# Nanobody design against Hsp20

The target is the heat-shock protein Hsp20 from Niallia.

Target sequence: MNNKKDKQNWNGNMEDWLKDFFLDPLTTFLDEAEFRIDVFETENYYIIEALLPPCKKEDLNISAENDALTIMVNCLINRNIEKKQRTVSFPFSIDTKEIQAVLNREILEILISKQAVAKSKGKKSIIIK

Starting nanobody, numbered sequentially along the chain: QVQLVESGGGLAQAGGSLRLSCAASGRLRLNYAMAWFRQPPGKEREFVAAGIWFLGLTYYADSVKGRFTISRDNAKNTVYLQMNSLKPEDTAVYYCAAIQPDRDRPGSLYVYWGQGTQVTVSS

Computed backbone of the complex, before any changes:
């Protein structure tokens, strides 16, 4: 249900209204159950940063299809091998954009170019440097 | 760090138009809001307009609805406030703000402010 009408006539406290829009209990749950991600926008990139459990590059798979980027990890957590996964959905297709990924220790950084266009559209796996 | 630079303020006559710009640099969380506030002489800072472009949402204060339009250049991370049908009561220092949730302190917001640009509307 979209309630944009009520909030477009806002004449209350700005801080309270924006907290209503930024409340995302699903993000908090997934950060704890899977792994934390943060998504940023800069002039030239959308940037996804994932704080992963300890893992090797071969245990990590990144794929992009249509508007969704999926990060899958098989890693050791509490002495068990567990599969963890997060998906980030954009309001536009990202599989037509150039995407780079770099893993530095436990931080995975994925850069999605706003300007550069990928050679081909479609489902793709992202090479991790 | 997020930095904001406003421009486009100045003197206008009642019924005229002005366009303010706010260029944002740095890393903003994707669900941030860009907003315009104003501080009229001798009054507290008040909300004017806001947008959350990743979500396609815009909001306006009742006093400016239908006269002001907030928009964004997606390629340049720059936000605009088009002000039409200006009134003397629109005279204020206009501030650009970038607003994003503080994920480390639930229920809290980070707000980054620009330096402000003066808009003066004469009768």
């Amino acid at each position: 249900m979209n309630n944009k009408k009520d909030k477009q006539n806002w004449n209350g406290n700005m801080e309270d209204w924006l907290k209503d829009f930024f409340l995302d209990p699903l993000t908090t749950f997934l950060d704890e159950a899977e792994f934390r991600i943060d998504v940023f926008e800069t002039e030239n990139y959308y940037i996804i940063e994932a704080l992963l459990p300890p893992c090797k590059k071969e245990d990590l798979n990144i794929s992009a299809e249509n508007d969704a980027l999926t990060i899958m990890v098989n890693c050791l957590i509490n002495r068990n091998i567990e599969k963890k996964q997060r998906t980030v959905s954009f309001p536009f297709s990202i599989d037509t954009k150039e995407i780079q990924a770099v893993l530095n220790r436990e931080i995975l950084e994925i850069l999605i170019s706003k300007q550069a266009v990928a050679k081909s559209k479609g489902k793709k796996s992202i090479i991790i440097k | 760090q997020v930095q904001l630079v406003e421009s486009g303020g100045g003197l206008a006559q009642a019924g005229g138009s002005l366009r303010l710009s706010c260029a944002a640099s740095g890393r903003l969380r994707l669900n941030y809001a860009m907003a315009w506030f104003r501080q009229p002489p001798g009054k507290e800072r008040e909300f004017v307009a806001a947008g959350i472009w990743f979500l396609g949402l815009t909001y306006y204060a009742d006093s400016v609805k239908g006269r002001f339009t907030i928009s964004r250049d997606n390629a340049k991370n720059t936000v605009y406030l088009q002000m039409n049908s200006l009134k003397p009561e629109d005279t204020a220092v206009y501030y650009c703000a970038a607003i994003q949730p503080d994920r480390d302190r639930p229920g809290s917001l980070y707000v980054y402010w620009g330096q402000g640009t003066q808009v003066t509307v004469s009768s």

All structures and binding effects described here are computed predictions, not measurements.

## CDR3 and its partner loops

Q: What does S108→W in CDR3 do to the starting design, our first baseline?

A: The candidate ranks lower. S108 has no lasting contact with the target, and the tryptophan version cannot be placed reliably, so contacts do not explain the drop.

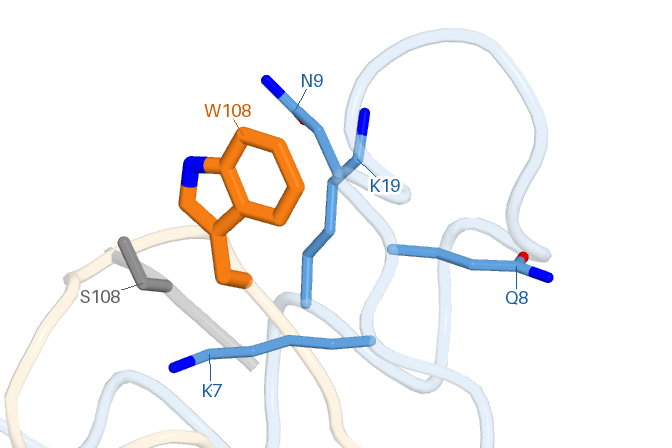
S108→W near target K7, Q8, N9 and K19, with the old side chain gray, the new one orange and target residues blue. Only one of the repeated predictions is pictured each time, with dashes for its possible hydrogen bonds; the text follows the consensus of the predictions, so the two can differ.

Q: How does R29→K + G107→I + L109→G, spanning CDR1 and CDR3, fare?

A: It is predicted to bind far more weakly. In the baseline, R29 forms a salt bridge with target D38 and leans on F40, L109 meets target L18 and F22, and G107 has no steady partner. No trustworthy binding mode emerges. Glycine removes a hydrophobic side chain from the interface, a plausible cost, but any of the replacements could contribute.

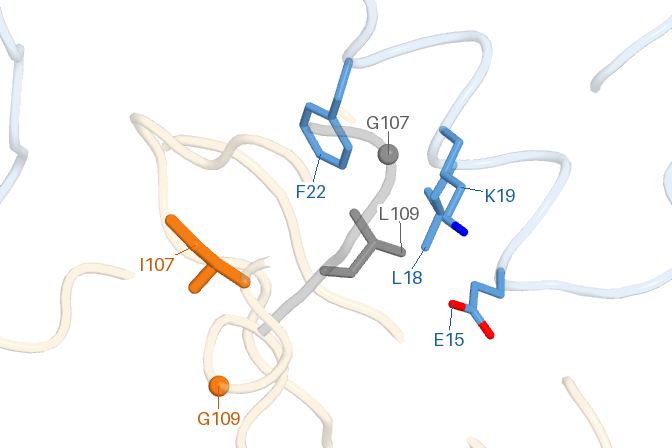
G107→I + L109→G overlaid on the baseline pose, with target E15, L18, K19 and F22.

Q: What about P101→A alone in CDR3?

A: This is predicted to destabilize the complex, so the starting design stays. P101 rests against F22 in a target helix, while the alanine version has no dependable placement. A lone methyl group may offer that aromatic ring too little surface.

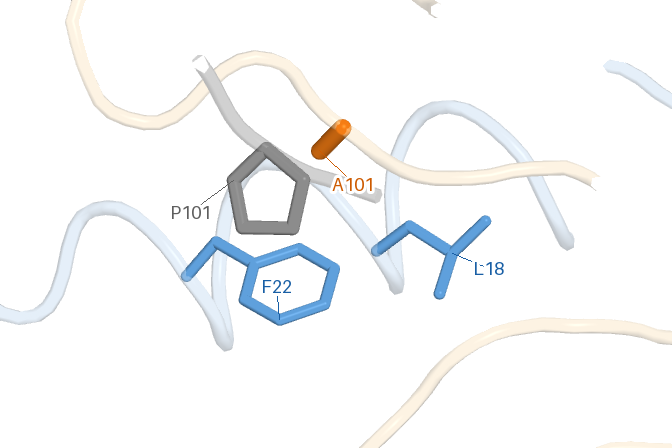
P101→A beside target L18 and F22.

Q: What happens with L30→V + F54→W + P101→E, one replacement in each CDR?

A: The candidate ranks higher and becomes the baseline. V30 keeps the backbone hydrogen bond and packing with target V39, but touches F40 instead of Y46 and F90. W54 retains phenylalanine's contacts with target F90 and P91 and also reaches Y46. E101, like proline, lies against target F22.

Elsewhere, binder Y59 gains target N13 and M14, binder R27 loses its salt bridge to target E109, and binder Y32 loses its hydrogen bond and packing with target E41. The larger ring at 54 may cover aromatic surface that position 30 vacates, though no replacement can be credited separately.

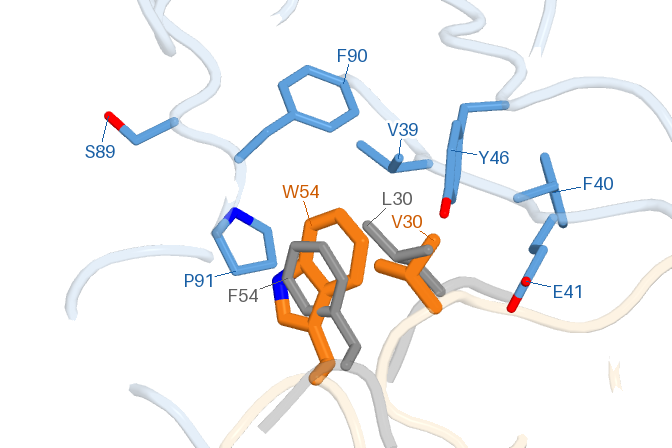
L30→V + F54→W among target V39, F40, E41, Y46, S89, F90 and P91.

Q: Where does Q100→E in CDR3 land?

A: It is predicted to bind more tightly and is carried forward. Both side chains only graze target F22. Binder framework residue W113 gains contact with target D6, while binder Y110 loses target K5. The new negative charge has no evident partner, leaving the gain unexplained.

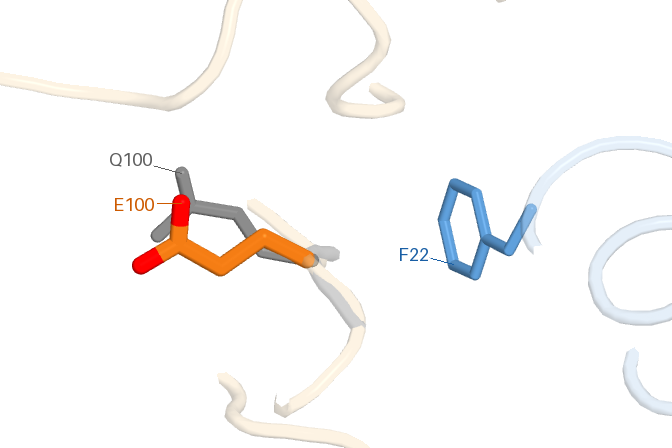
Q100→E next to target F22.

## CDR1 and the target's strand edge

Q: What is the effect of N31→H in CDR1?

A: Predicted binding is much weaker. N31 just brushes target F21 and F22, and the histidine candidate finds no convincing position. The ring may fit the loop poorly, but such light contacts say little about the cause.

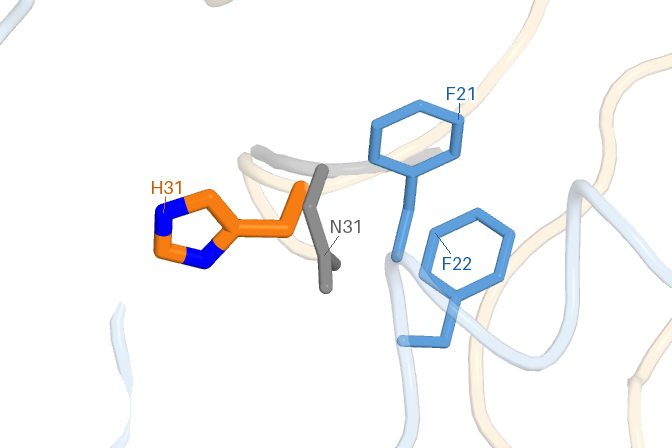
N31→H near target F21 and F22.

Q: How does L28→K + D104→S, in CDR1 and CDR3, compare with the baseline?

A: It ranks far lower. K28 preserves the backbone hydrogen bond to target E41, but S104 loses aspartate's salt bridge to target R36. The nanobody shifts: its A33 and L109 gain contacts on a target helix, while its F47 and I52 lose target N11 and W17, respectively, and its W53 stops hydrogen bonding to target E41. The missing charge pair is a plausible cause, although it is not tested alone.

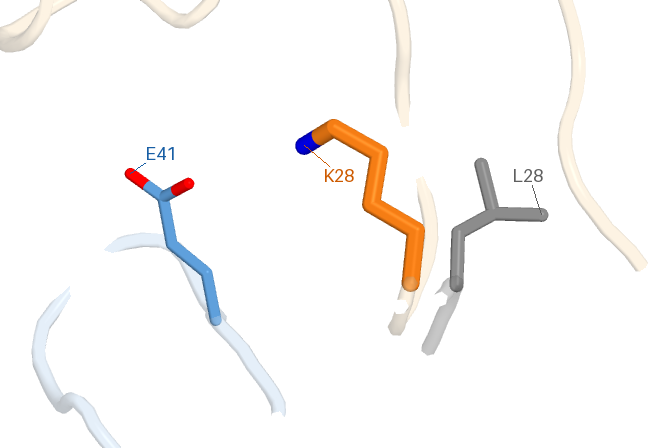
L28→K alongside target E41.

## CDR2 and the target's aromatic surfaces

Q: What does W54→L in CDR2 do?

A: It is predicted to destabilize the complex greatly. W54 lies against target Y46, F90 and P91, and with leucine no reliable arrangement appears. This single replacement suggests that being hydrophobic is not enough here: the patch seems to favor a broad aromatic face.

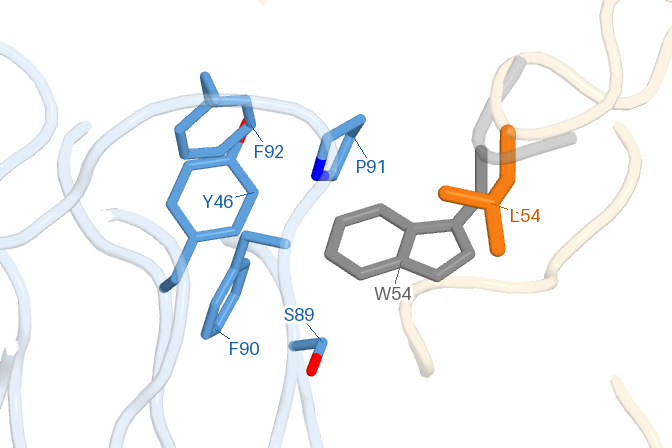
W54→L with target Y46, S89, F90, P91 and F92.

Q: And W53→F + W54→S + E101→P, across CDR2 and CDR3?

A: This candidate ranks far below the baseline, with an uncertain binding mode. W53 hydrogen bonds to target E41 and nestles against E41, Y46 and F92. Phenylalanine lacks its ring NH donor, and serine at 54 removes the neighboring aromatic surface. Both could matter, as could the return to proline beside target F22.

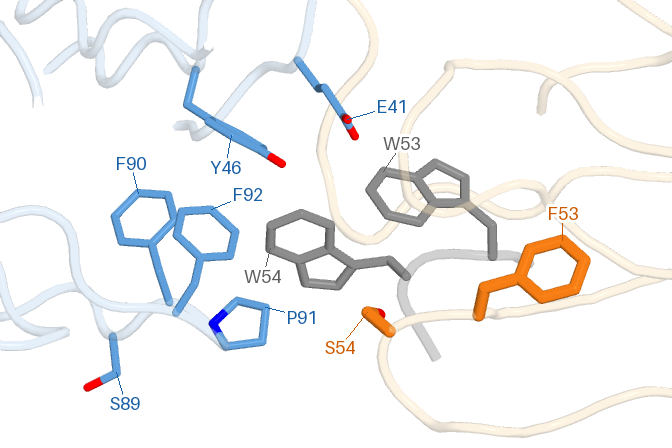
W53→F + W54→S among target E41, Y46, S89, F90, P91 and F92.

Q: What comes of Y59→L + Y110→E, also in CDR2 and CDR3?

A: The pair is predicted to stabilize the complex and joins the baseline. Y59 touches target N13, M14 and W17, whereas leucine keeps only W17. Y110 merely skims target M1, and E110 has no persistent partner. Leucine seems sufficient against the target's tryptophan, but the contacts reveal neither why the pair helps nor which replacement matters.

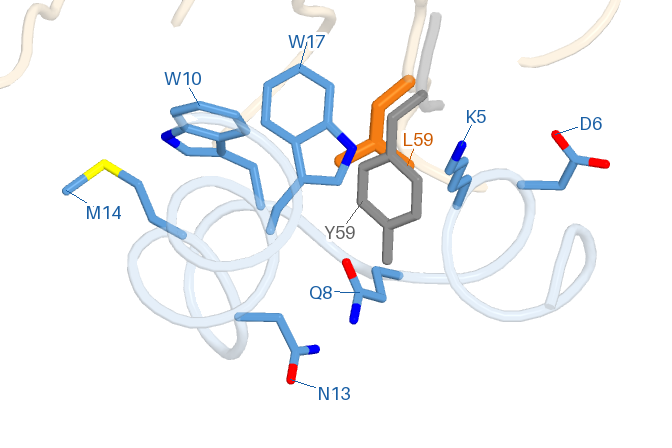
Y59→L near target K5, D6, Q8, W10, N13, M14 and W17.

## CDR1 and its surroundings

Q: How does V30→F + A33→Y + I99→Y, in CDR1 and CDR3, perform?

A: It is expected to bind far more weakly. V30 sits along target V39, F40 and E41, A33 lightly meets target L18 and F22, and I99 contacts target W10 and L18. The candidate cannot be positioned with confidence. Adding aromatic rings at all these sites may crowd the interface.

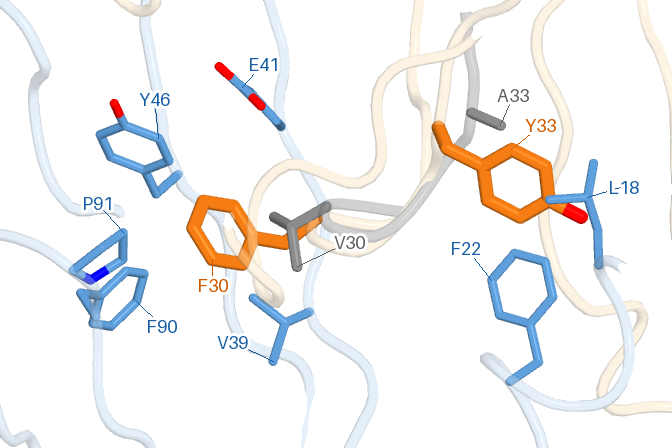
V30→F + A33→Y with target L18, F22, V39, E41, Y46, F90 and P91.

Q: What follows from M34→T in CDR1?

A: The design ranks much lower. Neither residue holds a contact with the target, yet binder W53 loses its hydrogen bond to target E41 and its packing with E41 and Y46. Binder G107 gains a backbone hydrogen bond to target K19. This methionine usually faces a nanobody's core, so a short, branched threonine may weaken the support behind the loops.

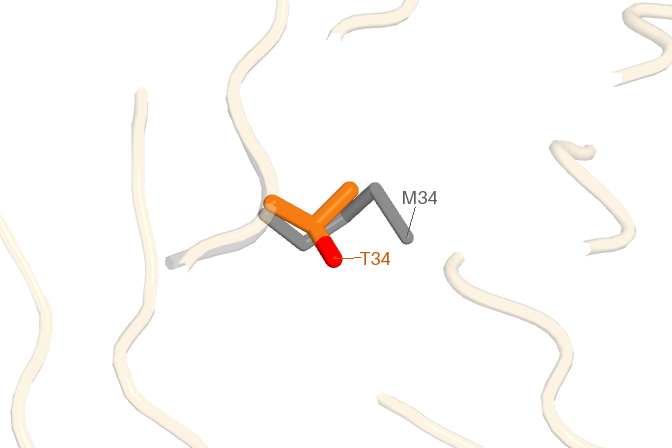
M34→T, with no target residue close enough to draw.

Q: Where does R27→I + Y32→L + L59→R, in CDR1 and CDR2, end up?

A: Strong destabilization is predicted, with no clear placement on the target. R27 lies against target F40 and T42 and makes a salt bridge with E49, which isoleucine cannot form. Y32 has only a glancing contact with target E41, and L59 meets target W17. Losing a paired charge and adding one at a hydrophobic contact could both be costly.

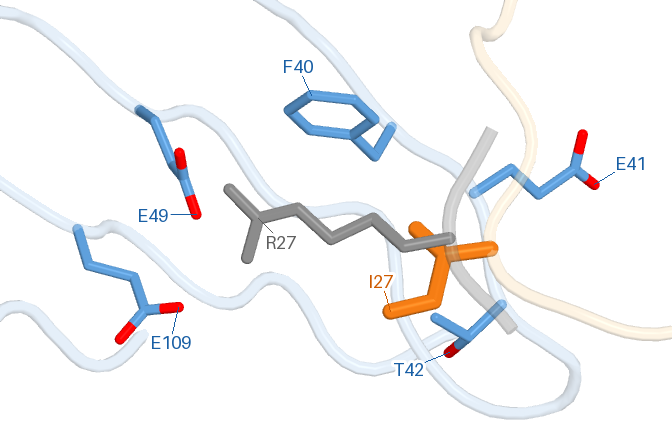
R27→I beside target F40, E41, T42, E49 and E109.

Q: What about R29→K + V30→W + Y32→K, all within CDR1?

A: It ranks far lower. K29 keeps arginine's salt bridge to target D38 and contact with F40. W30 retains valine's contacts and adds target Y46 and P91, while K32 turns a faint touch on target E41 into a salt bridge.

The nanobody shifts, however. Its R27, W54 and G107 gain target E109, F22 and K19, respectively, but its W53 loses target E41 and Y46. W30 and K32 may be displacing W53 from those partners, so added contacts need not mean a better interface.

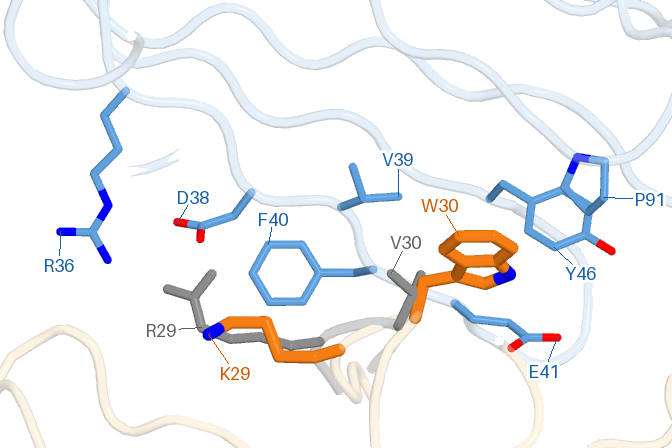
R29→K + V30→W with target R36, D38, V39, F40, E41, Y46 and P91.

Q: How does R29→K + I52→T, in CDR1 and CDR2, turn out?

A: Much weaker binding is predicted, and the complex has no dependable geometry. R29 engages target D38 and F40, despite the like charge of target R36 nearby, while I52 touches target W17 and F21. Smaller, more polar threonine may suit those rings poorly. Every candidate with K29 ranks far lower, but none isolates it.

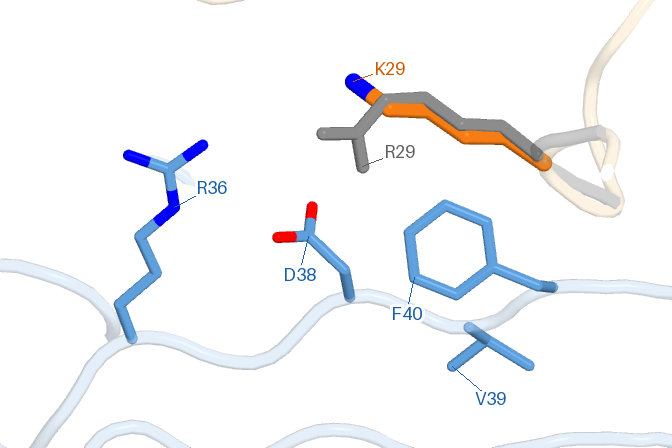
R29→K near target R36, D38, V39 and F40.

## What Hsp20 wants from a binder

The best design carries L30→V + F54→W + Y59→L + Q100→E + P101→E + Y110→E. It ranks far higher than the start, with moderate confidence in its predicted interface.

Final sequence: QVQLVESGGGLAQAGGSLRLSCAASGRLRVNYAMAWFRQPPGKEREFVAAGIWWLGLTLYADSVKGRFTISRDNAKNTVYLQMNSLKPEDTAVYYCAAIEEDRDRPGSLEVYWGQGTQVTVSS

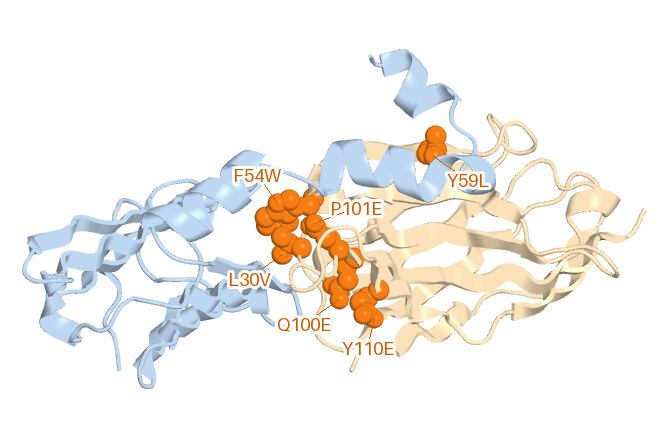
The final complex, with the target pale blue, the binder pale orange and side chains that differ from the start as orange spheres.

The predictions favor a CDR1 whose backbone at 28 and 30 pairs with target E41 and V39, with a compact side chain such as valine at 30. In CDR2, they favor tryptophans at 53 and 54 against the target's Y46 and F90–F92 patch, with the most direct evidence for W54. Hydrophobic binder residues I52, L59, I99 and L109 cover the target's helical W10, W17, L18, F21 and F22.

Complementary charges complete the modelled interface: binder R27 with target E49, R29 with target D38, R72 with target E41, R103 with target D31 and D38, and D104 with target R36. Glutamate is favored at binder position 100 and accommodated at 101 and 110.

Single replacements in the binder argue against leucine at 54, histidine at 31, threonine at 34, alanine at 101 and tryptophan at 108. Combined replacements, less conclusively, argue against aromatic bulk at 30 and against removing the salt-bridging side chains at 27 and 104. Candidates that loosen W53's hold on the target rank far lower, even when they gain contacts elsewhere.